# Substitutions in a minibinder against Paenibacillus RPN8/RPN11

The target is the Paenibacillus proteasome lid subunit RPN8/RPN11, which contains a Jab1/MPN metalloenzyme (JAMM) motif.

Target sequence: MITITAQAYRELAGYCVSKLPVEACGLLSGREGIAETCWPITNREESPTAFTMDEAELDMVLEEIERSGEELVGMFHSHPTAAAKPSPFDKEHIVFPCSYLILSLASGRPRLRSYKPQEGELIPERITIIYDK

Starting binder sequence: RFTTRNKEGVSVTADPENTEDAISFFRFALEALPLSEDEAYRLFNELAEYAGDKVDVDKLRAVLESYLQ

The predicted pose of the binder on its target:
Amino acid sequence: MITITAQAYRELAGYCVSKLPVEACGLLSGREGIAETCWPITNREESPTAFTMDEAELDMVLEEIERSGEELVGMFHSHPTAAAKPSPFDKEHIVFPCSYLILSLASGRPRLRSYKPQEGELIPERITIIYDK
Amino acid sequence: RFTTRNKEGVSVTADPENTEDAISFFRFALEALPLSEDEAYRLFNELAEYAGDKVDVDKLRAVLESYLQ
């Protein structure tokens, strides 16, 4: 299970919508395993069906997460026209021991799914969004 | 504390204390969760029951009606 704040969810969803029609990507960090901070990262592919995070931005974000005392909780990307299901590419690019989130925009409303990496696979996991006032 | 969950395993949790909180939460949950029409009606009824007299139910119903259009 992954827990995410409503604020981090809004930033993730808003960013992904703003990048249409191409895939968006980035990282999520926080304390105590809660995704609290959204880190948009430029997709070098500029493609509606593939993404590659800009390497320099990725390195800078990972350093800032460590410096701030937070931990990496998740990695996200969007599917502008496909369901929130991992592609073969996604499975081949499991790099971090974190949750892998996919936001589908195919249905006209955001649909978020999360996956935990396990033995070279991405296993569906539950999402809890904490809505604060 | 109020929690709602869809069939796909996505939950939203909150503690709404008044009409504005409940409306804000309800709008958020409707956008963040994929809900069927029946699930959206259930969420509305459960939220109205949870909040009791603290919430103007007609305003909450208007949010639901807008979502179902």

Every structure and outcome here comes from computational prediction, not measurement.

## Strand 2 and the loop before it

Trial 1 is V10N/S11V/P34D. Binder Val10 rests on target Ile127, Ser11 pairs its backbone with target Ile127 and Ile129, and loop residue Pro34 lies against target Arg111. The variant is predicted to be a far worse binder. Asn10 hydrogen bonds to the Ile127 backbone, Val11 meets target Thr128, and Asp34 forms salt bridges with target Arg109 and Arg111. However, binder Gly9 loses its backbone bond to Ile127, so frayed strand pairing may outweigh these gains.

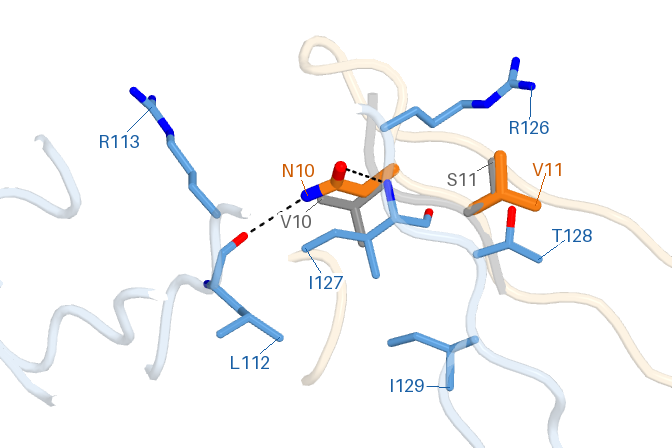
S11V and V10N near target Ile127, Thr128 and Ile129, with old side chains gray, new ones orange and target residues blue. These views use one predicted model apiece and draw its polar contacts as dashes; a bond that most other predictions lack is treated as absent in the text.

Trial 2 is V12D/D21E/S24D. Binder Val12 sits on target Ile129, while in helix 1 Asp21 touches target Lys133 and Ser24 hydrogen bonds to target Tyr131. In the computational screen, these substitutions are predicted to weaken binding greatly. No reliable placement of the binder emerges. A carboxylate against the hydrophobic Ile129 is a plausible cause, though the three effects cannot be separated.

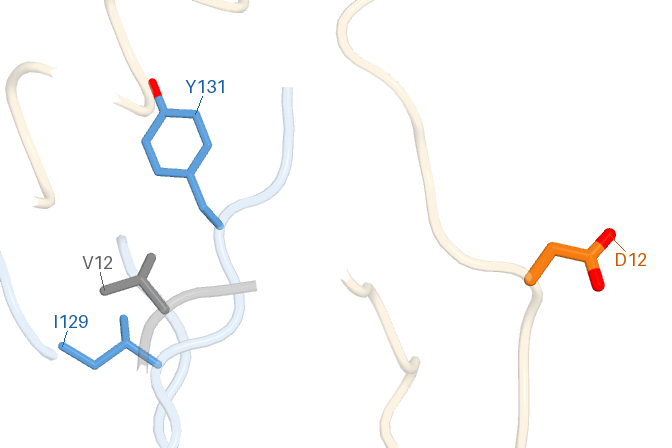
V12D, laid onto the earlier design's pose, beside target Ile129 and Tyr131.

Trial 3 is E8D, in the binder loop where Glu8 leans on target Arg113. The model indicates improved binding. Asp8 keeps that contact and forms salt bridges with target Arg111 and Arg113, and binder Val10 now also reaches target Ile129. The charge is unchanged, so the shorter side chain probably positions it better. E8D enters the parent sequence, the best design so far and the base for subsequent substitutions.

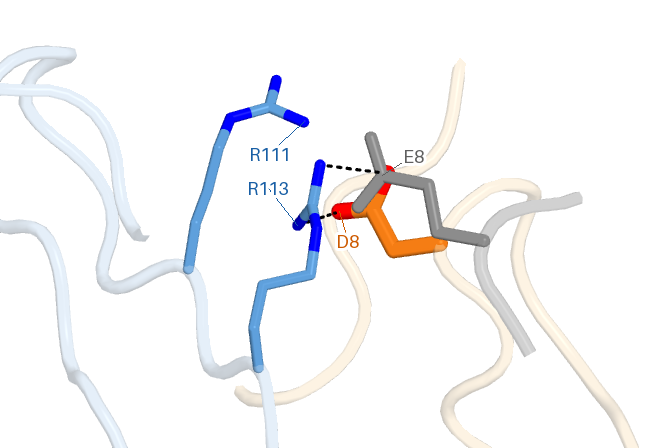
E8D with target Arg111 and Arg113.

## Helix 1 and its flanking loops

Trial 4 is D21F/F28Y/L30E. Binder Asp21 has a salt bridge to target Lys133, Leu30 grazes target Arg109, and Phe28 nests among target Ala6, Tyr9, Arg10, Ile129 and Tyr131. The prediction is a much poorer binder. The complex is too uncertain to read new contacts from. The largely nonpolar pocket around Phe28 may not accept a hydroxyl, but either accompanying substitution could also be responsible.

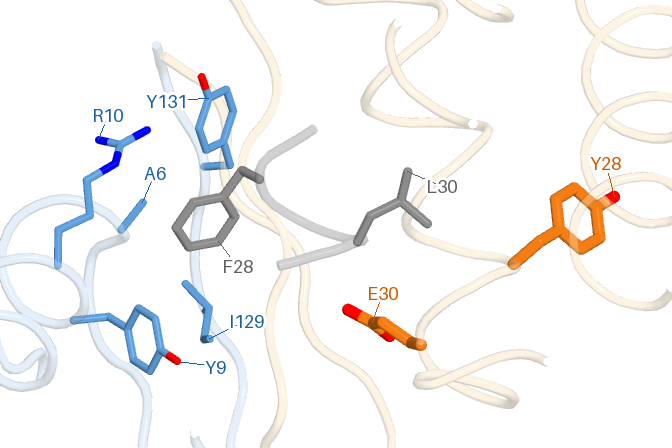
F28Y and L30E, laid onto the earlier design's pose, with target Ala6, Tyr9, Arg10, Ile129 and Tyr131.

Trial 5 is F25V/F28Q/Y67R. Binder Phe25 lies against target Tyr131, Phe28 fills its pocket, and Tyr67 in helix 3 brushes target Arg109. Screening predicts much weaker binding, and the binder finds no dependable position. Removing both phenyl rings likely strips helix 1 of much of its hydrophobic contact, and Arg67 could add repulsion near Arg109.

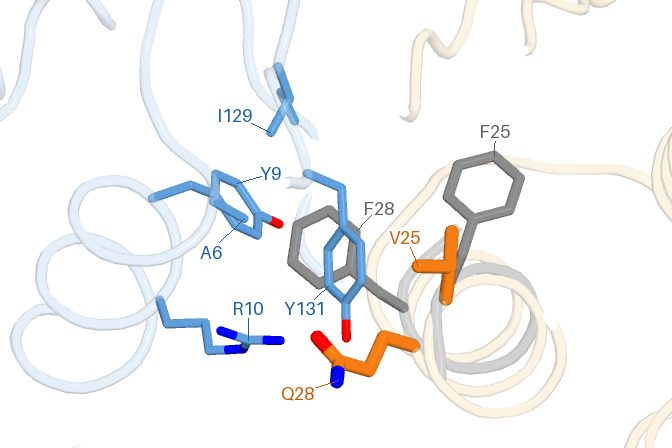
F28Q and F25V, laid onto the earlier design's pose, near target Tyr9, Ile129 and Tyr131.

Trial 6 is D21T, replacing the binder aspartate that pairs with target Lys133. Modelled binding improves. Thr21 makes no lasting target contact, binder Ser24 stops packing against target Tyr131, and binder Lys7 comes near the like-charged target Arg111. These contacts do not explain the gain, but the salt bridge from position 21 appears dispensable. D21T joins the parent sequence.

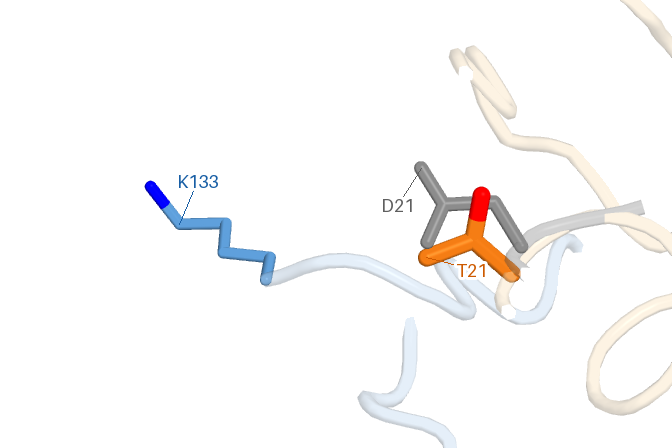
D21T beside target Lys133.

Trial 7 is D15E. Binder Asp15, in the loop after strand 2, has a backbone hydrogen bond to target Asp132. A far worse binder is predicted. Glu15 has no steady partner, and binder Asp8 loses its salt bridge to target Arg111, although binder Ser11 gains hydrogen bonds to target Ile127 and Thr128. The distant changes suggest a shift along the interface, but do not clearly account for so large an effect.

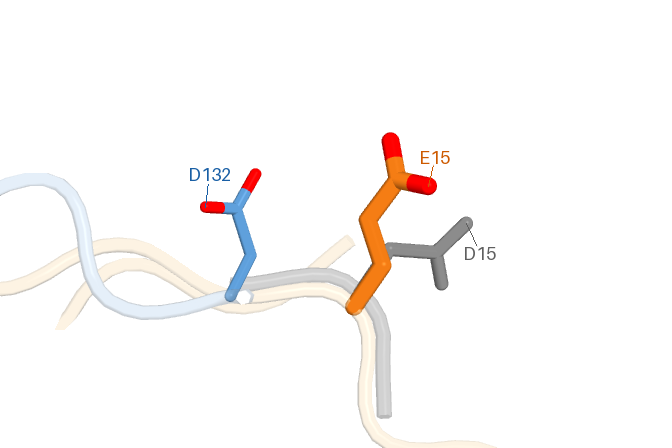
D15E beside target Asp132.

Trial 8 is G9V/F28W/P34R. Binder Gly9 pairs with the backbone of target Ile127, Phe28 occupies the pocket by target Tyr9, and Pro34 touches target Arg111. In the screen, the combination is predicted to weaken binding sharply. No trustworthy complex results. Valine may crowd the start of the strand, tryptophan may overfill the pocket, and arginine may be repelled by the target's arginines.

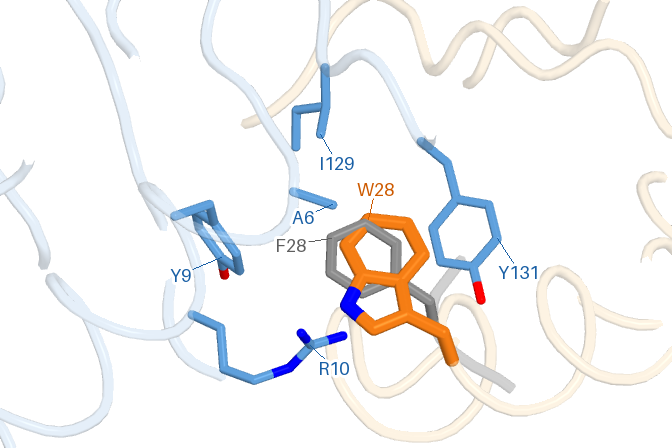
F28W with target Ala6, Tyr9, Arg10, Ile129 and Tyr131.

Trial 9 is P34Q, changing only the binder proline that rests on target Arg111. The model shows essentially unaltered binding. Gln34 lies along target Arg109 and hydrogen bonds to it, while binder Tyr67 loses its own bond to that arginine and binder Ser24 regains packing on target Tyr131. One hydrogen bond seems to be traded for another, and the parent sequence keeps Pro34.

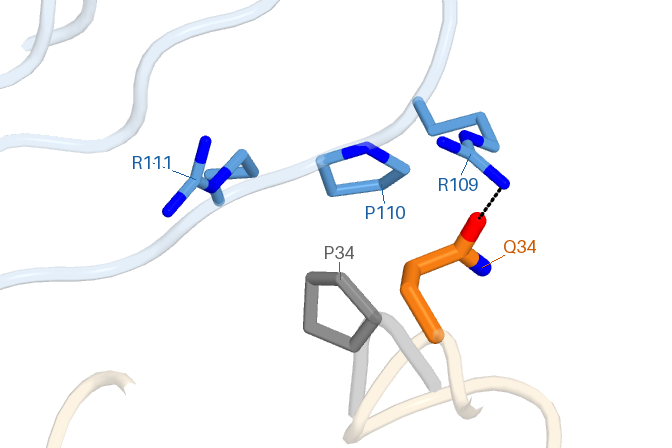
P34Q with target Arg109, Pro110 and Arg111.

Trial 10 is F25W, at the binder helix position where phenylalanine meets target Tyr131. This variant is expected to be a much worse binder. Trp25 still contacts Tyr131, binder Ser24 packs there too, and binder Tyr67 gains a backbone hydrogen bond to target Arg109. The contacts offer no explanation, though the larger ring may fit poorly between helix and target.

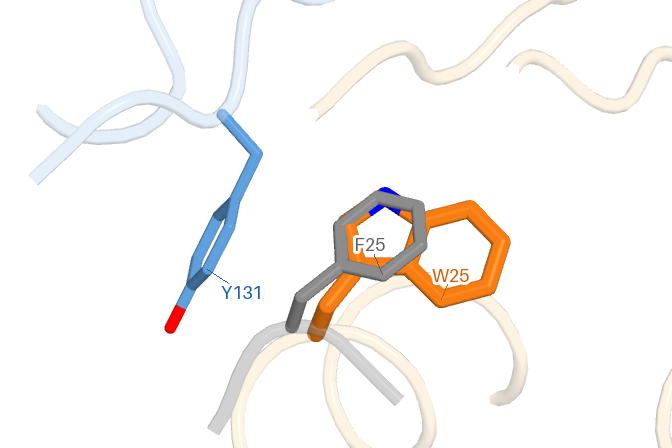
F25W beside target Tyr131.

## The target's arginines

Trial 11 is R5E/P34S. Binder Arg5, in strand 1, sits close to the like-charged target Arg126, and Pro34 contacts target Arg111. The screen predicts stronger binding. Glu5 forms a salt bridge with Arg126, and Ser34 touches target Arg109 and Arg111 while hydrogen bonding to the backbone of target Pro110. Binder Ser11 adds bonds to target Ile127 and Thr128, and binder Ala14 reaches target Asp132. Turning repulsion into attraction plausibly helps, as may the serine's bond, but neither is tested alone. Both substitutions enter the parent sequence.

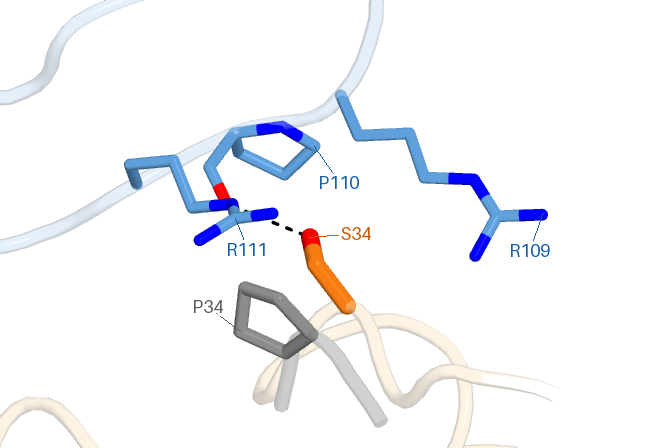
P34S with target Arg109, Pro110 and Arg111.

Trial 12 is E5A/D15I/S34D. Binder Glu5 pairs with target Arg126, Asp15 has its backbone bond to target Asp132, and Ser34 bonds to target Pro110. The model reports impaired binding. Ala5 loses the salt bridge, whereas Ile15 keeps the backbone bond. Asp34 exchanges the Pro110 bond for salt bridges to target Arg109 and Arg111, and binder Leu35 loses a backbone bond to Arg109. The new charge pairs apparently fail to repay these losses.

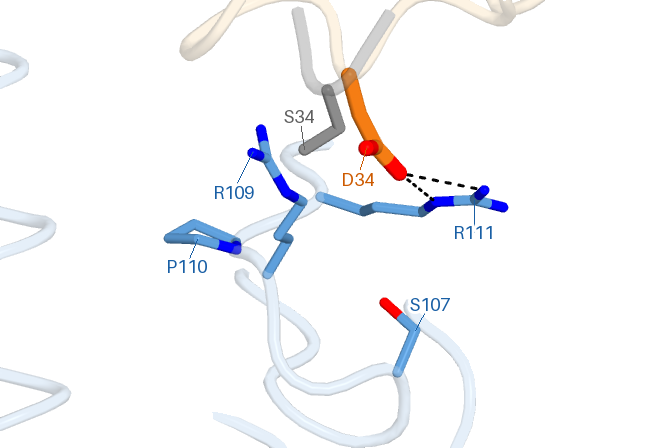
S34D with target Ser107, Arg109, Pro110 and Arg111.

## The target's C-terminal strand and adjoining pocket

Trial 13 is A14G. Binder Ala14 ends strand 2, touching target Tyr131 and Asp132. The change is predicted to be about neutral. Gly14 only skims Tyr131, and binder Asp15 loses its backbone bond to Asp132, suggesting that neither the methyl group nor that bond contributes much. The parent sequence is unchanged.

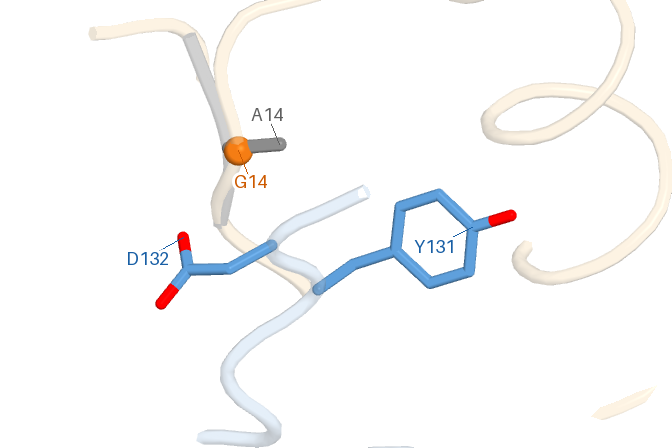
A14G with target Tyr131 and Asp132.

Trial 14 is T4I/S11V/V12A. Binder Thr4 has no stable target contact, Ser11 supplements its strand pairing with hydrogen bonds to target Ile127 and Thr128, and Val12 covers target Ile129. Computationally, binding weakens greatly. Ile4 remains uninvolved, Val11 keeps the pairing and touches Thr128 but lacks the extra bonds, and Ala12 scarcely reaches Ile129. Binder Gly9 also loses its bond to Ile127, as in trial 1. The shared S11V is therefore a suspect, although reduced packing at position 12 could matter as much.

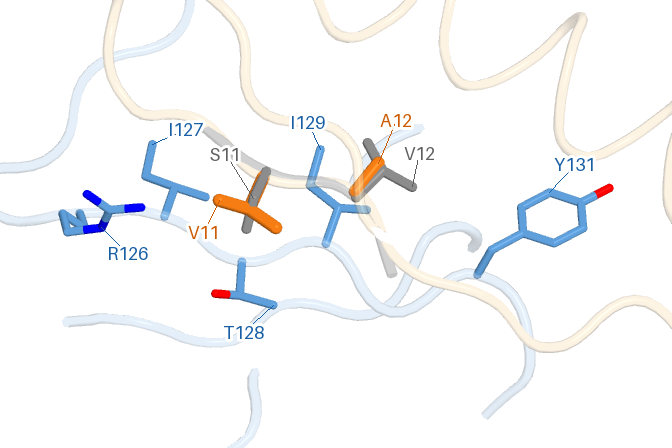
S11V and V12A along target Ile127, Thr128, Ile129 and Tyr131.

Trial 15 is A14G/D15K/A51M. Binder Ala14 contacts target Tyr131 and Asp132, Asp15 has a backbone bond to the latter, and Ala51 in helix 2 has no steady target partner. The model points to improved binding. Gly14 and Lys15 only brush those target residues, and Met51 gains no contact. Since A14G alone is about neutral, the gain probably involves the other substitutions. Lysine may suit the acidic Asp132 better, or methionine may help the binder's own packing, but the contacts settle neither idea. All three enter the parent sequence.

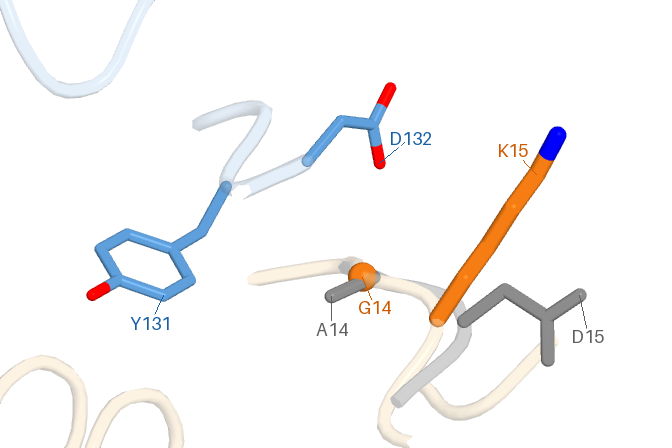
A14G and D15K with target Tyr131 and Asp132.

Trial 16 is V10L/F28L/S34E. Binder Val10 spans target Ile127 and Ile129, Phe28 fills its pocket, and Ser34 touches target Arg109 and bonds to target Pro110. The result is a predicted far weaker binder. Leu10 keeps both contacts, but Leu28 reaches only target Tyr9 and Tyr131, and Glu34 swaps the serine's contacts for a salt bridge to target Arg111. Binder Asp8 and Lys15 gain bonds to target Arg113 and Asp132, respectively. An underfilled pocket is a likely cost, though F28L is not isolated.

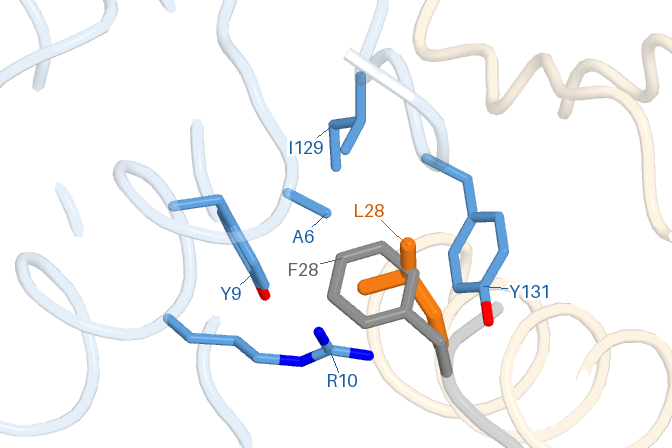
F28L with target Ala6, Tyr9, Arg10, Ile129 and Tyr131.

## The whole interface

The best design carries R5E/E8D/A14G/D15K/D21T/P34S/A51M and is predicted to bind far better than the start.

Final binder sequence: RFTTENKDGVSVTGKPENTETAISFFRFALEALSLSEDEAYRLFNELAEYMGDKVDVDKLRAVLESYLQ

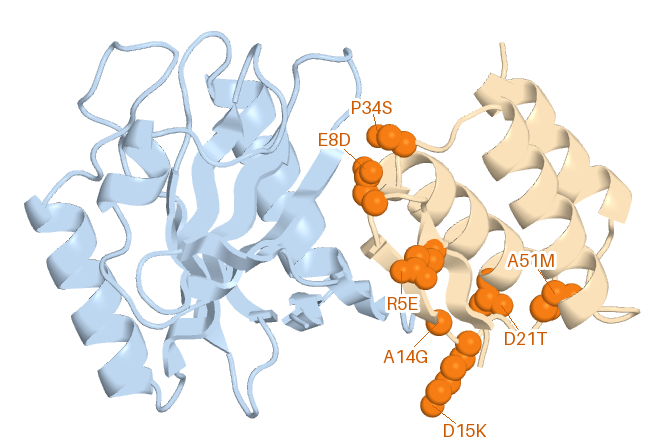
The final complex, with the target pale blue, the binder pale orange and side chains that differ from the start as orange spheres.

The predictions favor a binder strand whose Gly9, Ser11 and Thr13 pair with the backbone of target Ile127, Ile129 and Tyr131. Binder Val10 and Val12 cover the isoleucines, and Ser11 offers a hydroxyl to target Thr128. On binder helix 1, they favor phenylalanine at 28 for the pocket and at 25 against target Tyr131, with Ser24 hydrogen bonding alongside.

Around this core, the favored binder has Glu5 facing target Arg126, the short Asp8 by target Arg111 and Arg113, a small polar Ser34 at target Pro110, and Tyr67 against target Arg109. Threonine is preferred to aspartate at binder position 21.

The predictions argue most directly against Trp25 and Glu15 in the binder, each tested alone. Replacing Phe28, altering binder positions 9 to 12, or placing a charge at 34 also looks unfavorable, though only combined substitutions support this. Extra salt bridges do not guarantee better predicted binding, especially when strand pairing or hydrophobic packing is lost.